User: Which surface does this minibinder cover on its target, a plasmid stabilization system protein from the Terrabacteria group?

Target: MNKPKYNLSFLPIFQEDLYEVTYYITNALKNPGAAHRLLDDIEFAISKRLEMPLSFPKYQSSKLRKQVYYRINVRNFSIFYVVIGNTMEVRRLLYAKKNIDELLK

Starting binder: MNKKLKKFAQILFQIVVSYVFEKRGIKFDEEINKIINDLYEAAEEEFEKKVEKSEDSENNNKSVQDLFNLRRTLKKKVEEVVEELKKKKKK

Predicted complex (target, then binder):
Amino acid sequence: MNKPKYNLSFLPIFQEDLYEVTYYITNALKNPGAAHRLLDDIEFAISKRLEMPLSFPKYQSSKLRKQVYYRINVRNFSIFYVVIGNTMEVRRLLYAKKNIDELLK
Amino acid sequence: MNKKLKKFAQILFQIVVSYVFEKRGIKFDEEINKIINDLYEAAEEEFEKKVEKSEDSENNNKSVQDLFNLRRTLKKKVEEVVEELKKKKKK
């Protein structure tokens, strides 16, 4: 029996989210060390979740959605993804205190 | 699209150099600054070539993975420069 691995995909808006957070920490907070460590934590968290992306609780949303969302917490941020077929599609990186349901589609 | 990735690559390089130099206690001088600028220019050219090859995929689904890989490669290259600088100062 073959055990299929999941493919990893990112939406373009996730790249924008990641850039915005990275830029803010580096240039507004003047803390490139913290930005470096956050990027390490994000990459590790995504790669770890990719091993079994469906084995975690579904994100409970107050809105009707076409896709079931999953949430990864990294420091003060949340990474949101969906699973479509064998692809883990990473969609957003959001500050945890934002109104997440308004920012997710 | 390439403009956004280029901007991201630039900040990733800034972050990596700052992080490694702070961790290793490297102080900037004119010679070291020149070495780092040469490294930056070479790394930017390699990344731009990689992005151009992936332009056939308009979705840019690989672009974040390319950025993660770039950061890892940049860290390795900056660490190698630091190791060489430390060897030259030991006699």
């Amino acid at each position: 029996m073959n055990k299929p691995k999941y493919n990893l995909s990112f939406l373009p808006i996730f790249q924008e989210d990641l850039y915005e957070v990275t830029y803010y920490i580096t240039n507004a907070l003047k803390n490139p060390g913290a930005a470096h460590r956050l990027l390490d934590d994000i990459e590790f968290a995504i790669s770890k979740r990719l091993e079994m992306p469906l084995s975690f609780p579904k994100y409970q949303s107050s809105k009707l959605r076409k896709q079931v969302y999953y949430r990864i917490n990294v420091r003060n941020f949340s990474i949101f993804y969906v699973v479509i077929g064998n692809t883990m599609e990473v969609r957003r990186l959001l500050y945890a205190k934002k109104n997440i349901d308004e920012l997710l589609k | 699209m390439n403009k956004k990735l280029k901007k991201f690559a630039q900040i990733l390089f800034q972050i990596v150099v700052s992080y490694v130099f702070e961790k290793r206690g490297i102080k900037f001088d004119e010679e070291i600054n020149k070495i780092i600028n040469d490294l930056y220019e070479a790394a930017e050219e390699e990344f731009e070539k990689k992005v151009e090859k992936s332009e056939d995929s308009e979705n840019n689904n690989k672009s974040v993975q390319d950025l993660f890989n770039l950061r890892r490669t940049l860290k390795k290259k900056v660490e190698e420069v630091v190791e060489e600088l430390k060897k030259k100062k030991k006699k």

Reply: It covers a helical face running from target P12 to E43, plus the strand around target F10, using its first and third helices. All structures and binding effects here are computed, and would need experiments to confirm them.

User: What do S18G and N61S do in the binder?

Reply: This variant comes out ahead in the prediction and becomes the template, the base for further mutations. G18 in helix 1 largely releases target P32, while S61 in helix 3 settles against target S9 and hydrogen-bonds to the target F10 backbone. Binder R71 also gains a hydrogen bond to target H36. Either mutation could be responsible.

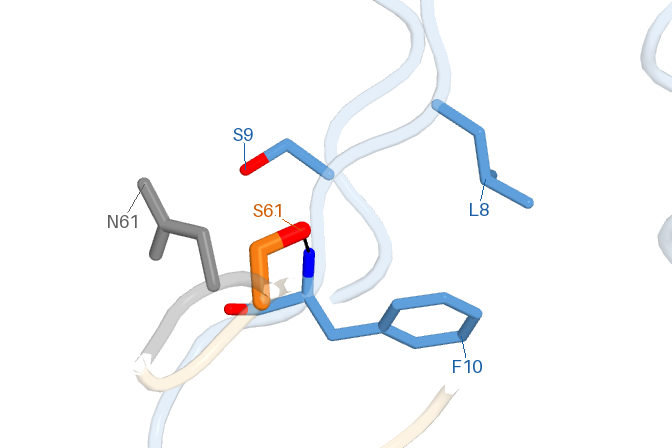
N61S beside target L8, S9 and F10, with the old side chain gray, the new one orange and target residues blue. Here and below, any dashes link polar atoms that lie close in one sampled model; the description keeps to bonds found in a majority of the models.

User: What about I15L with R72F?

Reply: Predicted binding is much weaker. In the template, binder I15 nestles among target T26, A35 and H36, and binder R72 pairs with target E43. Phenylalanine cannot keep that salt bridge, but the variant has no reliable pose to interpret.

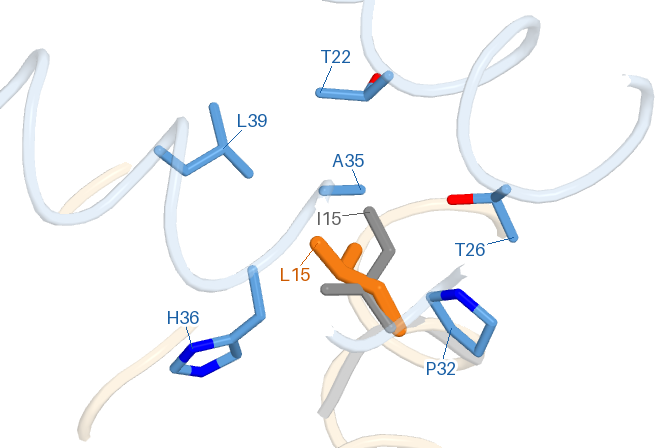
I15L near target T26, A35 and H36.

User: And Y19D with F68Y?

Reply: The calculation strongly disfavors them. Binder D19 keeps its predecessor's neighbors, target G33 and H36, and hydrogen-bonds to the latter. Y68 leaves target F10 and bonds to the target L39 backbone. The new bonds may not repay the lost aromatic packing.

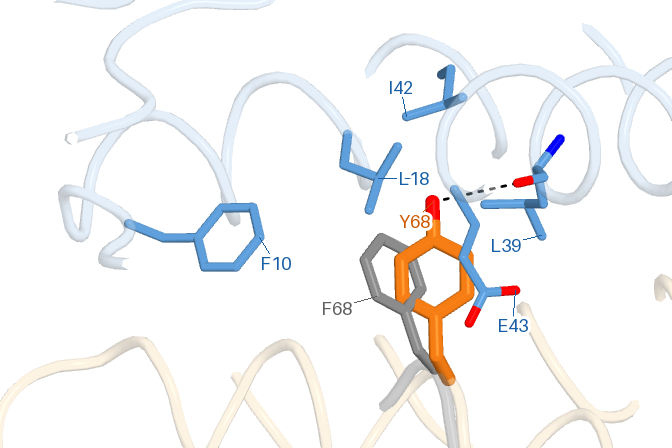
F68Y among target F10, L18, L39 and E43.

User: How do I15M and F68N fare?

Reply: They come out far behind in the prediction. No dependable binding mode emerges, though removing the binder ring that rests on target F10 and L18 plausibly costs a hydrophobic anchor.

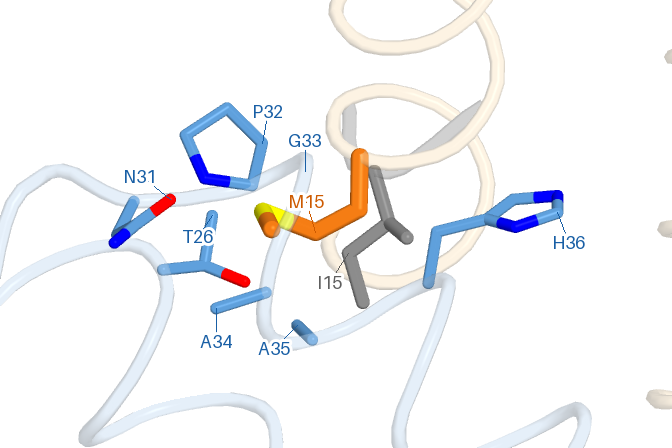
I15M laid onto the earlier design's pose, near target T26, A35 and H36.

User: What happens with L5Y and F8I?

Reply: They are expected to reduce affinity. In helix 1, Y5 lies closer to target Q15, but I8 misses target L18, which the phenylalanine reaches. Binder F68 loses that leucine too, suggesting poorer coverage of a nonpolar patch.

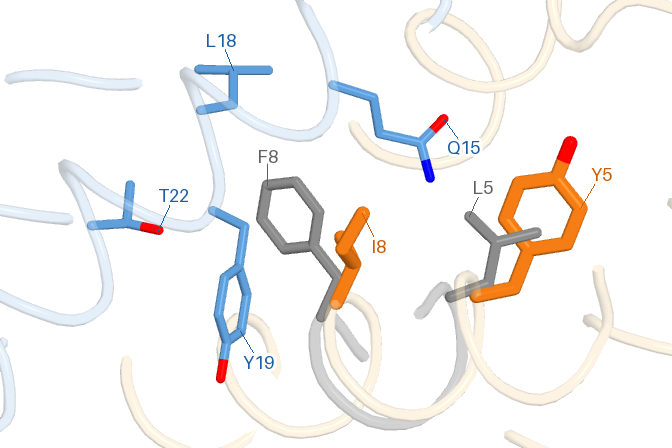
F8I and L5Y beside target Q15, L18 and Y19.

User: And N60G with L67F?

Reply: Predicted binding is weaker. The loop glycine loosens contact with target P12, and F67 shifts from target Q15 to target L18 and L39. Binder F8 and F68 both lose target L18, so the new ring may crowd them out.

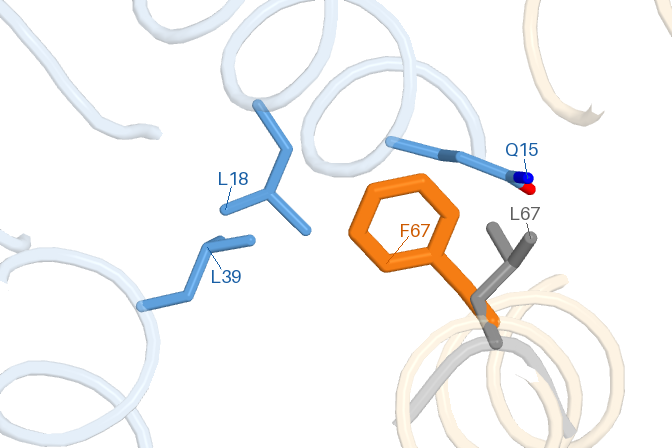
L67F near target Q15, L18 and L39.

User: What about Y19A and R72Y?

Reply: The pair is predicted to be very damaging. Binder A19 still meets target H36 but loses target G33, and Y72 gives up the salt bridge to target E43. Both the smaller surface and the missing charge could matter.

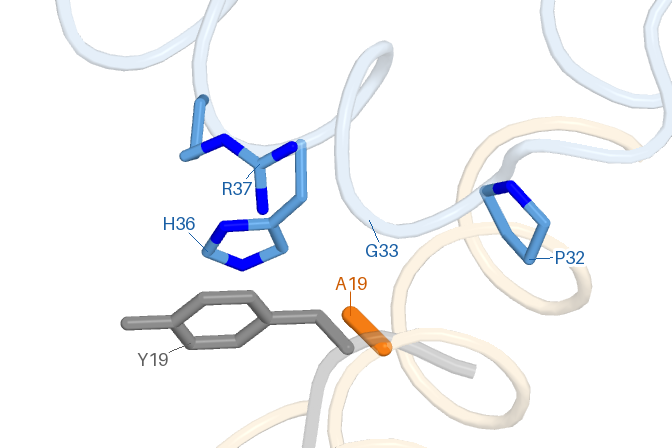
Binder Y19A beside target G33 and H36.

User: How about Q14S with F68Y?

Reply: This variant is heavily disfavored by the calculation. In the template, binder Q14 only grazes target T26, N27 and P32, whereas F68 is well engaged. The variant's placement is too uncertain to reveal a cause.

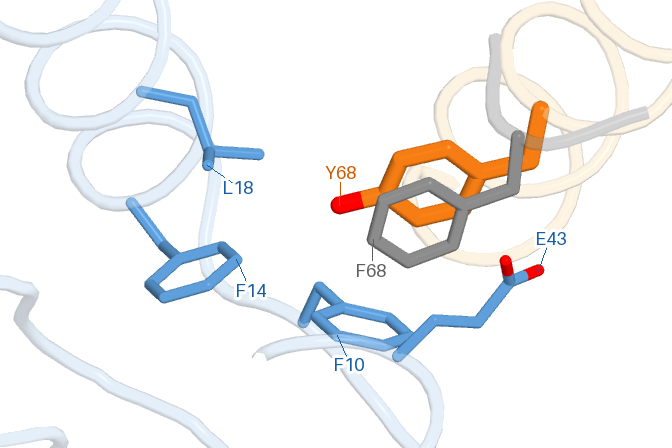
F68Y near target F10, F14, L18 and E43.

User: What do I11N and L39V do?

Reply: They are expected to enhance affinity, and both enter the template. Like the isoleucine, N11 lies against target Y19 and Y23, but its amide adds a hydrogen bond to target T22. Binder position 39, in helix 2, has no lasting target contact either way. The new bond is a plausible explanation, though the mutations are not separated.

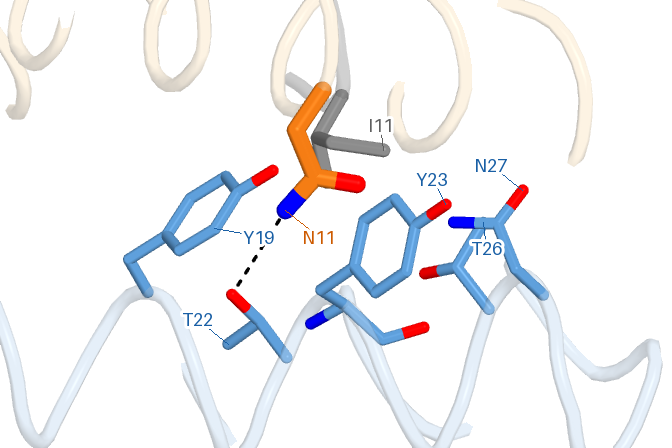
I11N among target Y19, T22 and Y23.

User: And V16A with S57G?

Reply: That pair comes out behind in the prediction. A16 loses a faint contact with target H36, while loop position 57 stays off the interface. Binder I15 also loses target L39, and binder Y19 loses target G33, so the valine may support its helix neighbors.

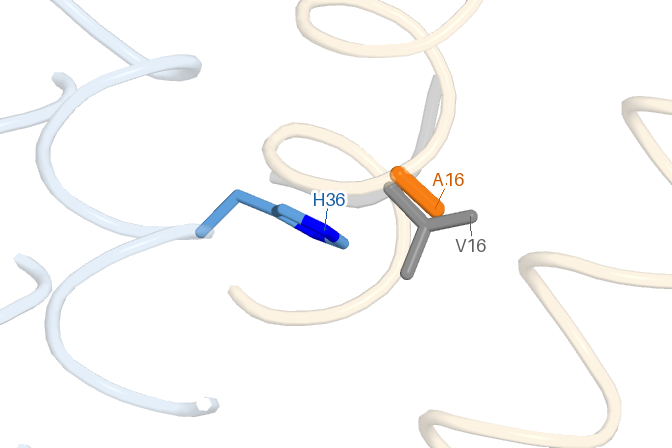
V16A near target H36.

User: What about L5H and S61T?

Reply: The calculation disfavors them. Position 5 still just brushes target Q15. T61 extends the serine's contact with hydrogen bonds to target S9 and the backbone of target L8 and F10, but binder R71 loses its bond to target H36. These contacts do not clearly explain the decline.

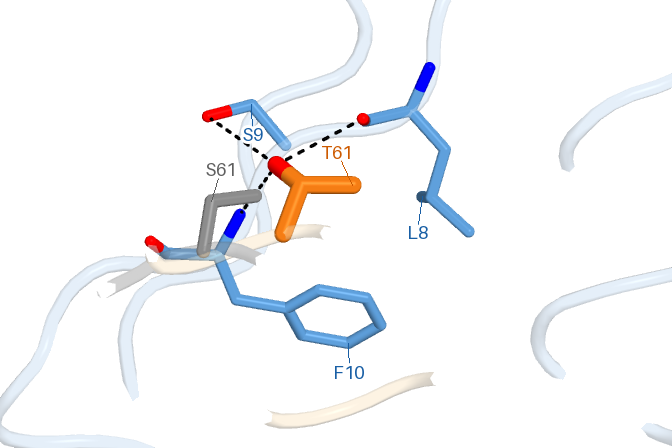
S61T beside target L8, S9 and F10.

User: How do S61P and F68Y fare?

Reply: Predicted binding is far weaker. P61 rests on target S9 and F10, while Y68 keeps target E43 but loses target L18. Lost packing or proline's backbone constraint could contribute.

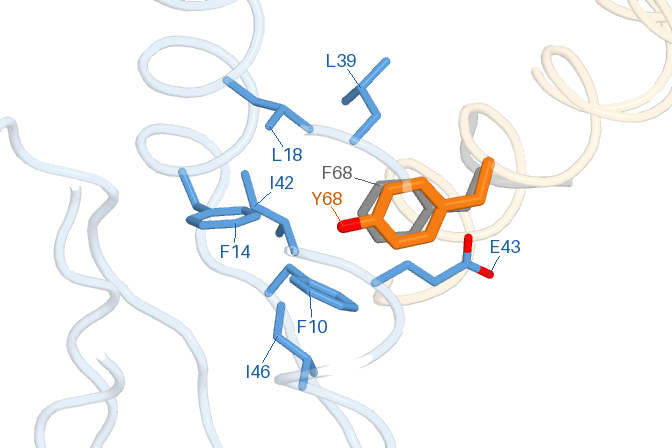
F68Y near target F10, L18 and E43.

User: And E22K with S63Q?

Reply: They are predicted to be tolerated, with essentially no change, so the template stays. K22 drops a glancing contact with target G33, and position 63 skims target Q15 as before. Both appear peripheral.

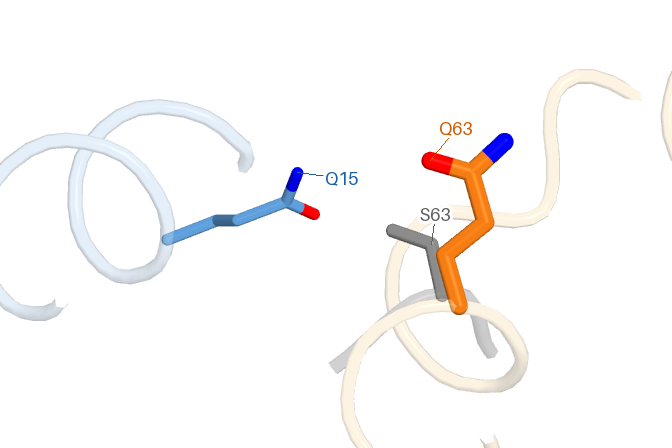
S63Q beside target Q15.

User: What happens with K7A and F68Y?

Reply: The variant comes out about level in the prediction and is not kept. A7 retains contact with target Y19, while Y68 trades target L18 for packing and a backbone hydrogen bond at target L39. Tyrosine can therefore be accommodated here, and the earlier losses may depend on its partner mutations or the template.

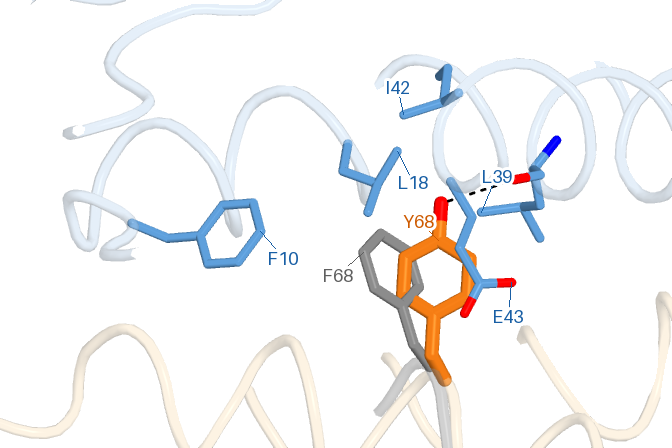
F68Y among target L18, L39 and E43.

User: What about E22Q and R71T?

Reply: They are expected to reduce affinity sharply. Position 22 remains marginal. Binder R71 forms salt bridges with target D40 and E43, hydrogen-bonds to target H36 and lies along target L39, whereas T71 scarcely reaches the histidine. Losing that long, charged side chain is the likely cause.

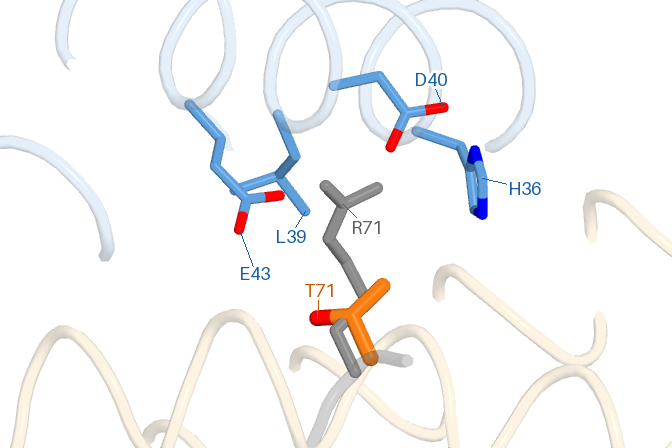
R71T near target H36, L39, D40 and E43.

User: And I15W with N60F?

Reply: These are predicted to be severely damaging. The template's I15 fits among target T26, A35, H36 and L39, and its N60 meets target P12. Large rings may not fit, but no trustworthy pose is available to show that.

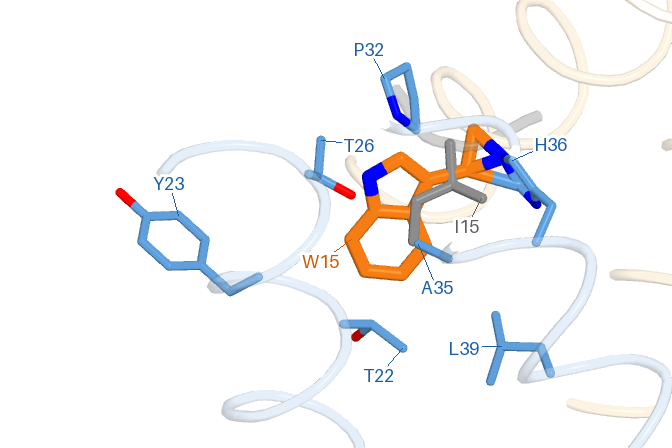
I15W among target T26, A35, H36 and L39.

User: How about K7D with S57G?

Reply: Predicted binding is stronger, and this becomes the template. D7 leans on target Y19 as the lysine does, and G57 stays clear of the target, so contacts leave the gain unexplained. Neither mutation is tested alone.

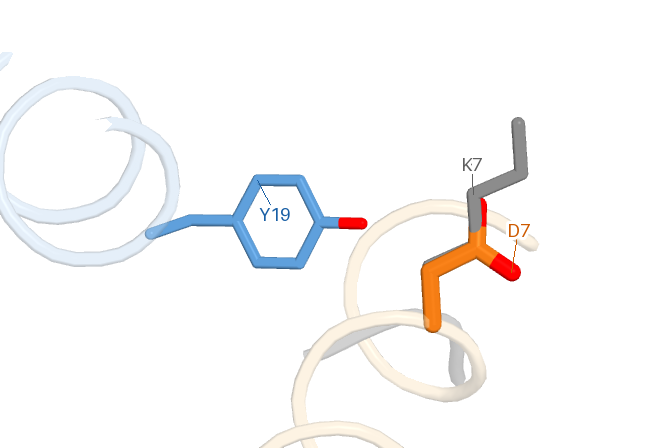
K7D beside target Y19.

User: Which design is best overall?

Reply: The one carrying K7D, I11N, S18G, L39V, S57G and N61S. It comes out far ahead of the start in the prediction, with a confidently modelled interface.

Final binder: MNKKLKDFAQNLFQIVVGYVFEKRGIKFDEEINKIINDVYEAAEEEFEKKVEKSEDGENNSKSVQDLFNLRRTLKKKVEEVVEELKKKKKK

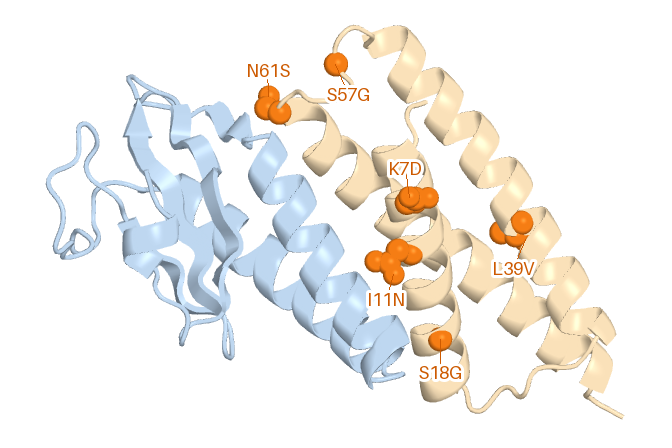
The final complex, with the target pale blue, the binder pale orange and side chains that differ from the start as orange spheres.

User: What does this target want from a binder?

Reply: The predictions favor a hydrophobic center: aromatic binder residues at 8 and 68 around target L18, V64 against target F10 and F14, and isoleucine at 15 between target T26 and L39. Beside it, they favor binder Y19 over target G33 and H36, and long positive side chains at 71 and 72 facing the acidic patch of target D40 and E43. Small polar residues suit binder position 11, near target T22, and position 61, where serine meets the strand.

Because mutations come in pairs, single-position lessons are inferences. Still, the predictions argue against replacing binder I15, shrinking binder F8 or Y19, adding bulk at 67 or removing either arginine. Extra hydrogen bonds alone do not ensure stronger predicted binding.